# A minibinder against a Phage-Barnase-EndoU-ColicinE5/D-RelE like nuclease domain

A phenylalanine, displayed on a helix rich in charged residues, was the most distinctive feature of this binding site. It belonged to the target, a Phage-Barnase-EndoU-ColicinE5/D-RelE like nuclease 3 domain-containing protein, which was paired with a 77-residue minibinder. All structures and effects on binding were computed with a model, not measured.

Target sequence: MDNAPLEKMKAVGQYRSIYNELLHINLPCTSIYQSEGLQVHIYKRHPECMQYLSKIPEIISCPDFVGTNSDEPDSIEFVKIYDKNILLAVKLDIDHNYLYVASLFDISQGKIERRLFTGRLKRLLPGALDSL

Starting binder: NYSDSEYSESESSSETDAELQAFYYKLRKLRRLHRQGLLNKRNRRLYRKLKKLAMKHIDNEDEDPKPMLREGKRIMQ

The predicted pose of the binder on its target:
Amino acid sequence: MDNAPLEKMKAVGQYRSIYNELLHINLPCTSIYQSEGLQVHIYKRHPECMQYLSKIPEIISCPDFVGTNSDEPDSIEFVKIYDKNILLAVKLDIDHNYLYVASLFDISQGKIERRLFTGRLKRLLPGALDSL
Amino acid sequence: NYSDSEYSESESSSETDAELQAFYYKLRKLRRLHRQGLLNKRNRRLYRKLKKLAMKHIDNEDEDPKPMLREGKRIMQ
């Protein structure tokens, strides 16, 4: 993969095939990257979530839920419950074939419950990631 | 870049969000019991009414949930 953006990015997690199976999607099972510019985007858009940027590896490796967004093809959402419920959006750059963190923001508990009802979010079963 | 539709300014009040959480939590619990064959007649009727109500509102999360929540309260009382 020949991508100039990757020189300014760091790997922050690993995409796993179990997410494809659970969500019925087909994202590549490769590293997930974070650009240097993510902090500026989060500061501008979601400044109260800045403290969770250091949690990105944990959110990817041990999410409470995973889901999709029909308005964002080739993406996955990781959700982890802390003091806030944090949604981490990851998207495939189709032109350069890599996964990157696109955004991070909080989501209300009511929205989580609704998305569990509709099937947009899926709960990971205890121990599912341990068996990989 | 990722669309911020999830982040939009359509914040519910904390009271409305608590009601939304309670509504879908109850509906999911009833659905789980329904799939297990464990609902009595009253709760099967309740589940069907609440499910029909939720399906009317399923297409857009940004839609104001208060009308759905008001009707849900009437059905549940």
């Amino acid at each position: 993969m020949d991508n100039a953006p990757l020189e300014k990015m760091k790997a922050v997690g690993q995409y796993r095939s179990i997410y494809n199976e659970l969500l019925h999607i087909n994202l590549p099972c490769t590293s997930i990257y974070q650009s240097e510019g993510l902090q500026v985007h989060i500061y501008k858009r979601h400044p109260e979530c800045m403290q969770y940027l250091s949690k990105i590896p944990e959110i990817i490796s041990c999410p409470d839920f995973v889901g999709t967004n029909s308005d964002e093809p080739d993406s996955i959402e990781f959700v982890k419950i802390y003091d806030k419920n944090i949604l981490l959006a990851v998207k495939l750059d189709i032109d350069h074939n890599y996964l990157y963190v696109a955004s991070l923001f909080d989501i209300s508990q009511g929205k989580i419950e609704r998305r569990l009802f509709t099937g947009r979010l899926k709960r990971l079963l205890p121990g599912a990631l341990d068996s990989l | 870049n990722y669309s911020d539709s999830e982040y939009s300014e359509s914040e519910s009040s904390s009271e409305t969000d608590a009601e939304l959480q309670a509504f879908y939590y109850k509906l999911r619990k009833l659905r789980r019991l329904h799939r297990q064959g464990l609902l009595n007649k009253r709760n099967r009727r309740l589940y069907r009414k609440l499910k029909k109500l939720a399906m009317k509102h399923i297409d857009n999360e940004d839609e104001d949930p208060k009308p759905m929540l008001r009707e849900g309260k009437r059905i549940m009382q």

At the start, binder helix 1 lay along the target helix carrying G110, E113, R114 and that phenylalanine, F117. The binder loop after helix 2 met target R114, R115 and R120, while the N-terminal tail reached across the target's strands.

## Helix 1 and the loop after helix 2

The first design, L20S, replaced a helix 1 leucine that rested against target G110. The calculation was essentially indifferent, and the starting design was kept. Serine only grazed G110, and the binder shifted: its Y7 gained contacts with target E77 and K91, while its D4 lost a salt bridge to target R45. These gains and losses may have balanced.

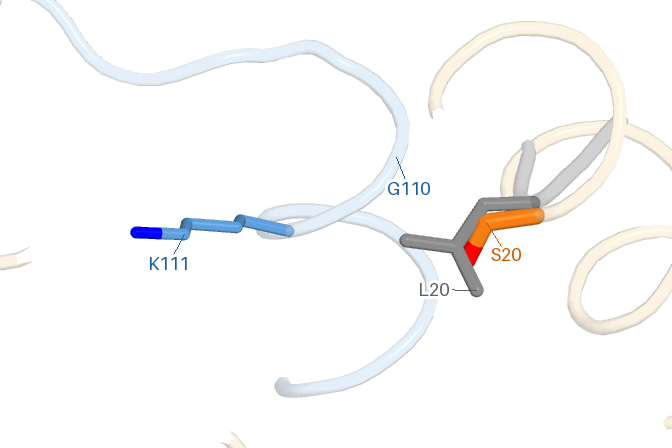
L20S beside target G110 and K111, with the old side chain in gray, the new one in orange and target residues in blue. Only one of the repeated predictions is pictured each time, with dashes for its possible hydrogen bonds; the text goes by what most predictions agree on, which may be fewer bonds.

N60F put an aromatic ring in the loop after helix 2, where asparagine had lightly brushed target R114. It was strongly disfavored, and the model could no longer place the binder with confidence. So faint a contact hardly explained this, but asparagine readily adopts unusual backbone angles and may have supported the loop's shape.

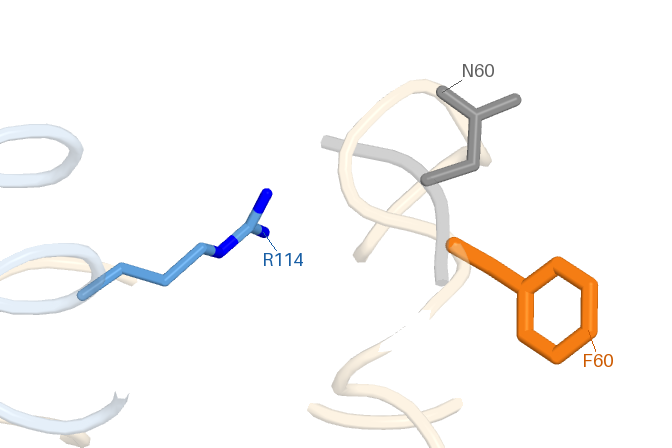
N60F next to target R114.

In helix 1, R31T shortened an arginine that lay against target F117 and hydrogen-bonded to its backbone. The calculation disfavored the mutation. Threonine made no lasting contact, the binder moved, and its Y25 and R28 lost their packing on target E113 and L116, respectively. A short, branched side chain probably could not span the distance to F117.

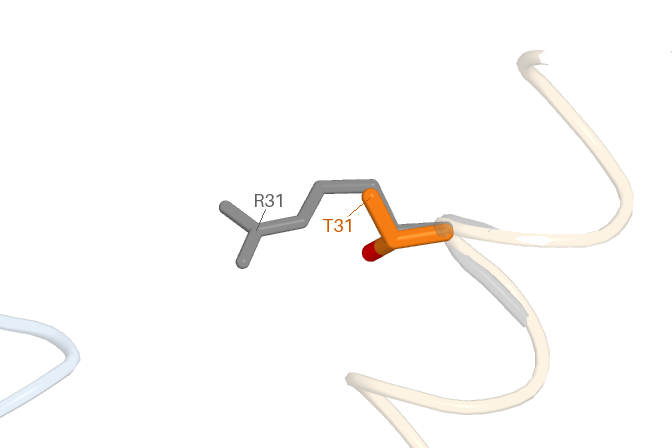
R31T, with the old binder laid onto the new pose and no target residue near enough to draw.

D17E added a methylene to the helix 1 aspartate that hydrogen-bonded to target S108 and the backbone of G110. This design was heavily disfavored, and no reliable binding arrangement emerged. Aspartate probably capped the start of the target helix, an interaction sensitive to length as well as charge.

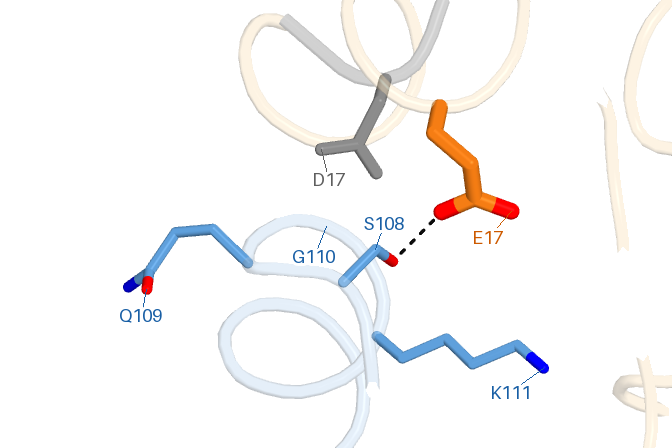
D17E with target S108, Q109, G110 and K111.

Q21T, R31F and E61T came together. Binder Q21 had packed against target Q109 and E113, R31 had held F117, and E61 had packed on R114 and R115 and formed salt bridges with R115 and R120. The calculation strongly disfavored the set and left the binder's position uncertain. Losing an acid among arginines was a plausible cost, though the helix mutations could have mattered as much.

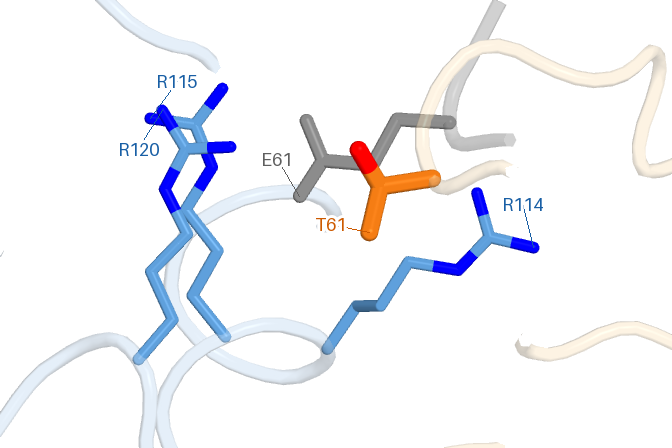
E61T among target R114, R115 and R120.

Another design combined Y25H, H57F and I58M. The tyrosine had leaned on target E113, the histidine's backbone had hydrogen-bonded to R114, and the isoleucine had touched T118. The combination was disfavored by a wide margin. In a shifted pose, binder M58 still reached T118, but H25 had no stable contact, F57 only skimmed R114, and R28 slipped off target L116 and F117. Helix and loop seemed to have loosened together.

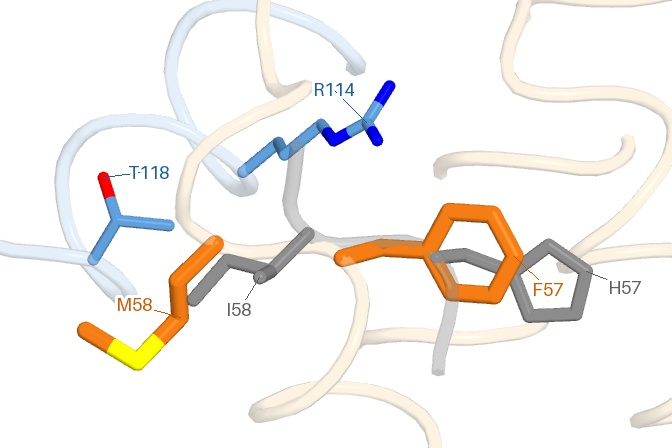
I58M and H57F near target R114 and T118.

## The N-terminal tail and the helical body

Y2D replaced a tail tyrosine that sat against target E72, A89 and A102 and hydrogen-bonded to E77. It was disfavored by the calculation. Aspartate made only glancing contact with target S35 and G37, and binder Y7 moved onto target E77, K91 and A102. A carboxylate was probably unwelcome near the two target glutamates.

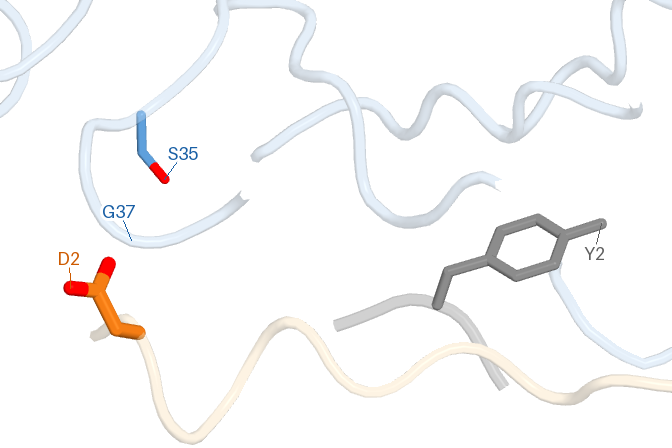
Y2D near target S35 and G37, with the old binder laid onto the new pose.

N1H and E6M were then joined with D17E. Binder N1 had scarcely met target H41 and Y100, and D17 had bonded to S108 and G110. E6 had hydrogen-bonded to target N69 and paired with R115 and R120, although it lay near the like-charged E77. The design was sharply disfavored and yielded no dependable pose. D17E had done the same alone, so little could be learned about the tail mutations.

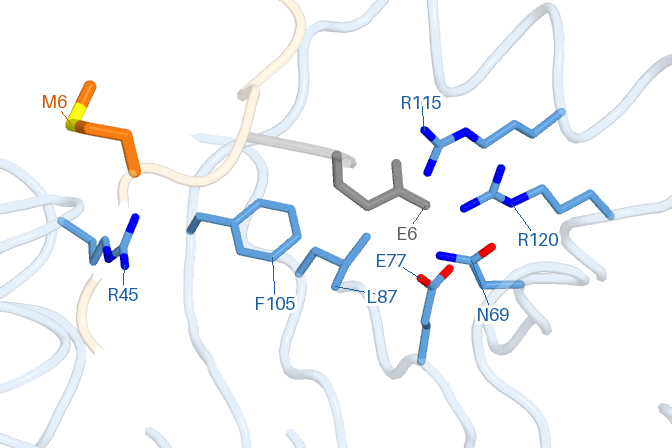
E6M laid onto the earlier design's pose, with target residues including R45, N69, E77, R115 and R120.

The next design carried L27I, R28G and N60S. Binder L27 and R28 had both packed against target F117, with R28 also touching L116 and forming a salt bridge to E113, while N60 had brushed R114. The calculation strongly disfavored it and could not settle on a placement. Glycine and a β-branched residue may have destabilized helix 1, or the loop may have needed its asparagine.

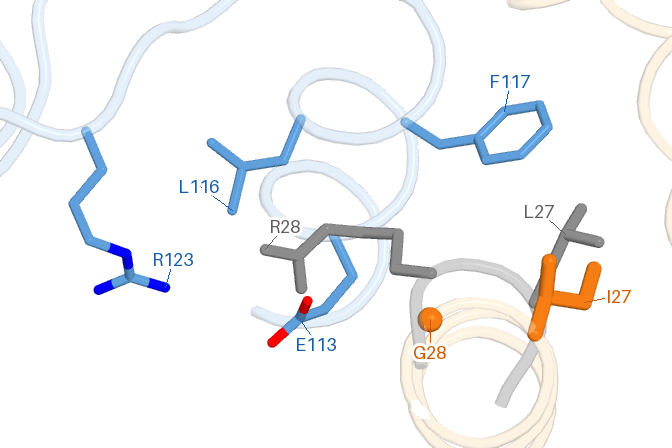
R28G and L27I with target E113, L116, F117 and R123.

E9S, Y24F and R35K altered two residues without steady target contacts and removed the hydroxyl from Y24, whose ring lay on target E113, R114 and F117. The calculation favored this design, which replaced the start as the best design so far. Binder F24 kept the same partners, I58 gained packing on target F117, and S3 gained a hydrogen bond to target E72. A less polar ring may have suited F117 and the neighboring aliphatic stems, but no design separated the three mutations.

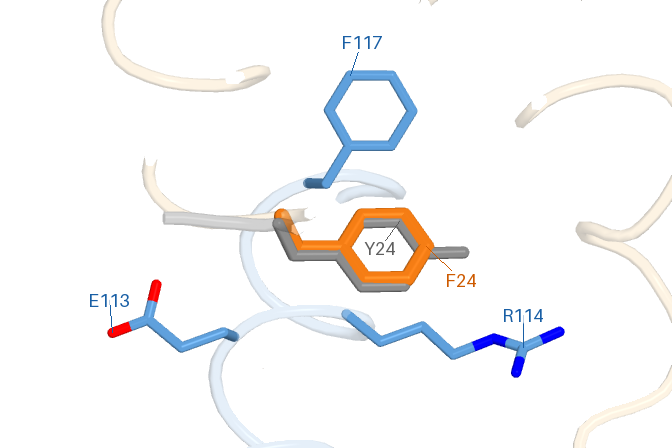
Y24F against target E113, R114 and F117.

On that new background, E11S removed a charge from a tail position with no persistent target contact. It was strongly disfavored. Serine found no partner either, but binder Y2 left target E72, E77 and A89 for S35, G37 and L38. The tail apparently rearranged, for reasons the contacts at position 11 did not explain.

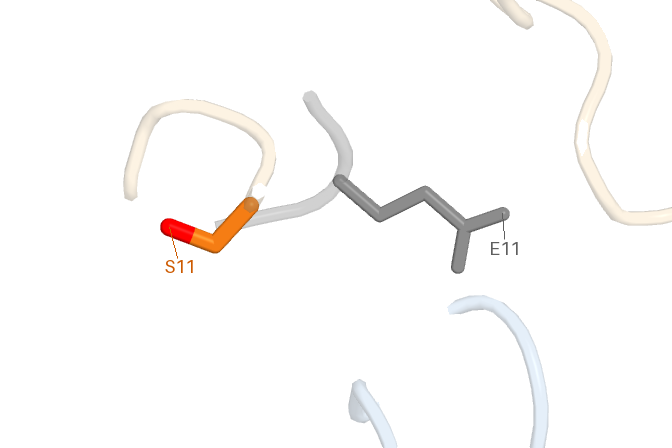
E11S, with the old binder laid onto the new pose and no target residue within drawing range.

G72A added a methyl group in binder helix 3, where glycine had no steady contact with the target. The mutation was favored by the calculation and joined the best design so far. Alanine also stayed clear of the target. Its greater helix propensity may have steadied the binder's own fold.

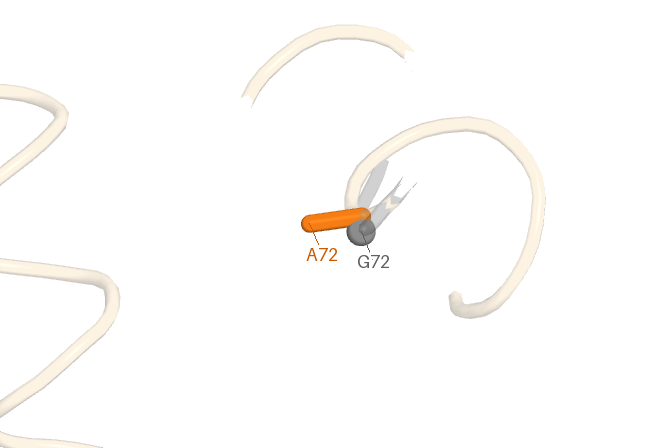
G72A, with no target residue close enough to show.

## Contacts around target R114 and F117

L20E, L27M and I58L changed three hydrophobic contacts. Binder L20 had rested on target G110 and L27 on F117, while I58 had packed against F117 and T118 and bonded to R114 through its backbone. The calculation heavily disfavored the result. The new residues retained the packing, and E20 added a salt bridge to R114, but binder H57 and N60 lost backbone hydrogen bonds to that arginine and E61 stopped packing on it. The new acid may have drawn R114 away, or L58 may have reshaped the loop.

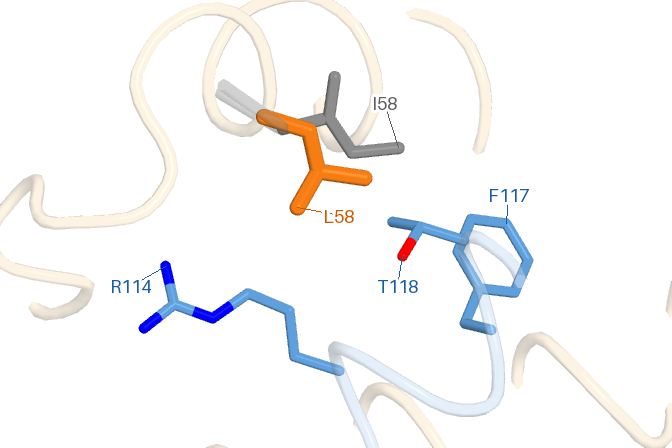
I58L with target R114, F117 and T118.

K35H, D59P and N60H followed. Binder K35 had no regular partner, D59 lightly touched target R114, and N60 by now hydrogen-bonded to R114 through its backbone. Against the best design so far, this one was strongly disfavored. P59 lost contact and H60 merely grazed R114, although E61 gained a backbone bond to it. Binder Y25 and R28 also lost packing on the target helix, suggesting that an altered loop had disturbed the seating of helix 1.

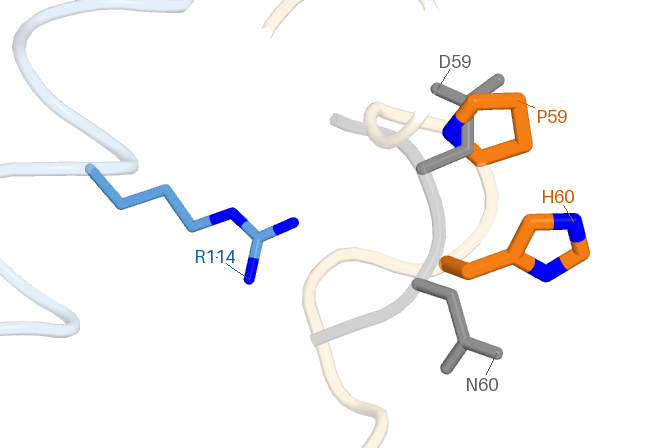
N60H and D59P beside target R114.

D17E reappeared alongside L20S and I58P. The aspartate had bonded to target S108 and the backbones of Q109 and G110, the leucine had covered G110, and the isoleucine had engaged R114, F117 and T118. The calculation disfavored this design by a large margin, giving no trustworthy pose. That matched D17E alone, though proline could also have strained the loop.

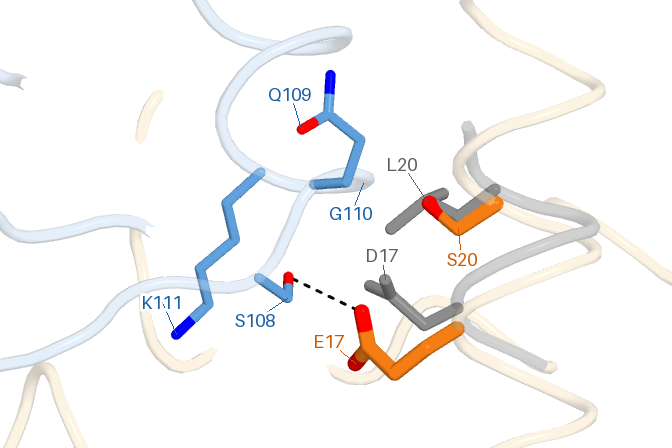
D17E and L20S near target S108, Q109, G110 and K111.

Of the positions changed by S12L, R28S and R32S, only R28 had steadily engaged the target. It had paired with E113 and packed on L116 and F117, while lying near the like-charged R123. Favored by the calculation, this became the best design so far. Binder S28 only brushed E113 and F117, and L12 and S32 made no lasting contacts. Less positive charge near target R123 may have outweighed the lost salt bridge, although no mutation was tested alone. The earlier R28G design had also shed this charge, but with a more flexible residue and different accompanying mutations.

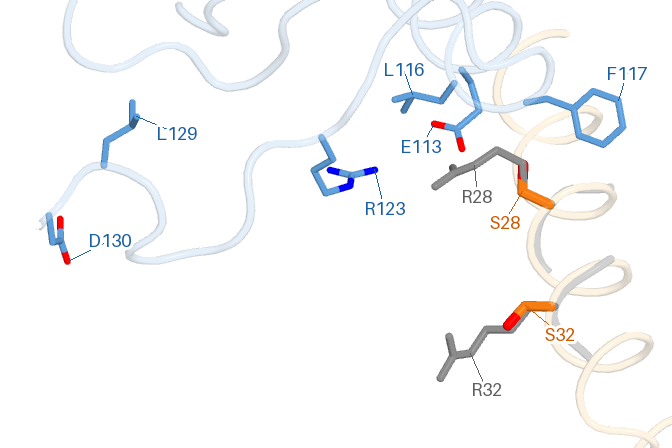
R28S and R32S with target E113, L116, F117, R123, L129 and D130.

## The tail and the rim at target E113

E6D, Y25N and E61D shortened three side chains. By this stage binder E6 hydrogen-bonded to target H41, H46 and S103, paired with R45 and lay on F105. Binder Y25 touched target E113, and E61 packed on R114 and R115, with a salt bridge to the latter. The design was strongly disfavored. D6 and N25 barely reached the target, and although D61 formed salt bridges with R114, R115 and R120, binder H57 and I58 lost their backbone bonds to R114. The added charge pairs apparently did not make up for the losses.

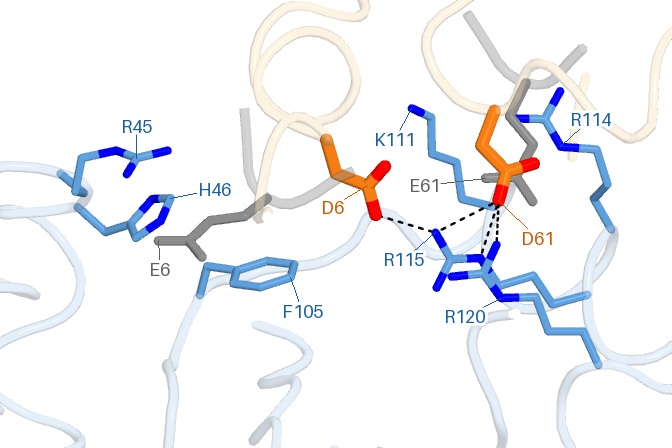
E61D and E6D with target residues including R45, H46, F105, R114, R115 and R120.

Y2H, L20I and Y25F were tried together. Binder Y2 had packed against target E72, A89, K91, A102 and F105 and bonded to E77, while L20 had met G110 and Y25 had met E113. The calculation showed no real preference, so the best design so far stood. I20 and F25 preserved the packing, whereas H2 only skimmed E72. The tyrosine's many contacts may have counted for little, unless the other mutations compensated.

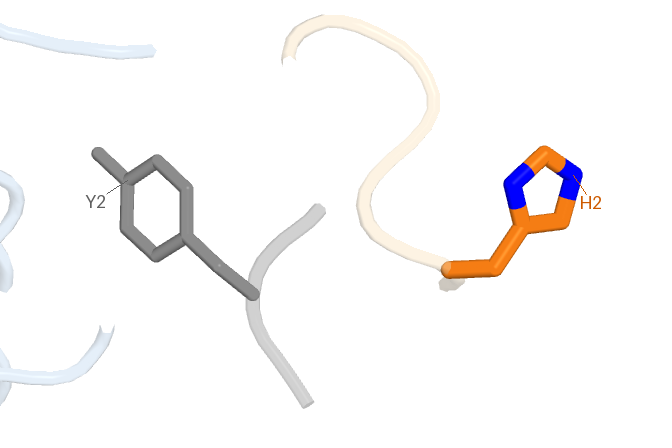
Y2H, with the old binder laid onto the new pose and no target residue near enough to draw.

## The whole interface

The best design overall carried E9S, S12L, Y24F, R28S, R32S, R35K and G72A. The calculation strongly favored it over the start, and its interface was predicted with confidence.

Final binder: NYSDSEYSSSELSSETDAELQAFFYKLSKLRSLHKQGLLNKRNRRLYRKLKKLAMKHIDNEDEDPKPMLREAKRIMQ

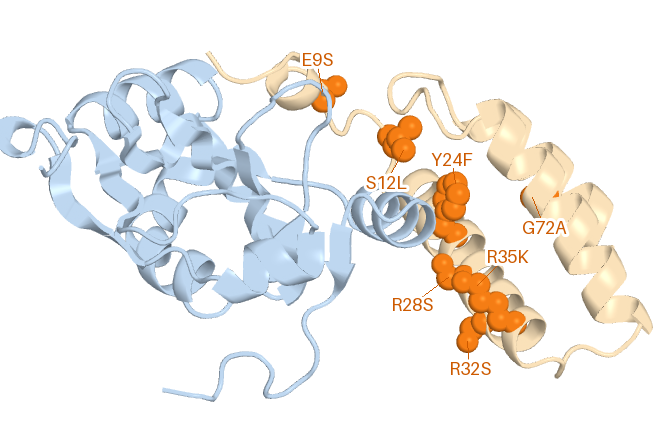
The final complex, with the target in pale blue, the binder in pale orange and side chains that differ from the start as orange spheres.

The predictions favored a binder that surrounded target F117 with an aromatic ring at position 24, aliphatic side chains at 27 and 58, and an arginine at 31 long enough to reach the target backbone. They called for aspartate at 17, at the start of the target helix, and a loop that retained N60 and offered backbone hydrogen bonds to target R114. The favored designs also kept glutamates at 6 and 61 beside target arginines, though these were only varied in combinations.

Alanine at binder position 72 was preferred to glycine, reduced positive charge at 28 and 32 accompanied a gain, and position 20 tolerated serine or, in combination, isoleucine. The predictions argued against a longer acid at 17, an acid at 2, serine at 11, threonine at 31, a bulky ring at 60, and new salt bridges that came at the expense of the loop's backbone bonds to target R114.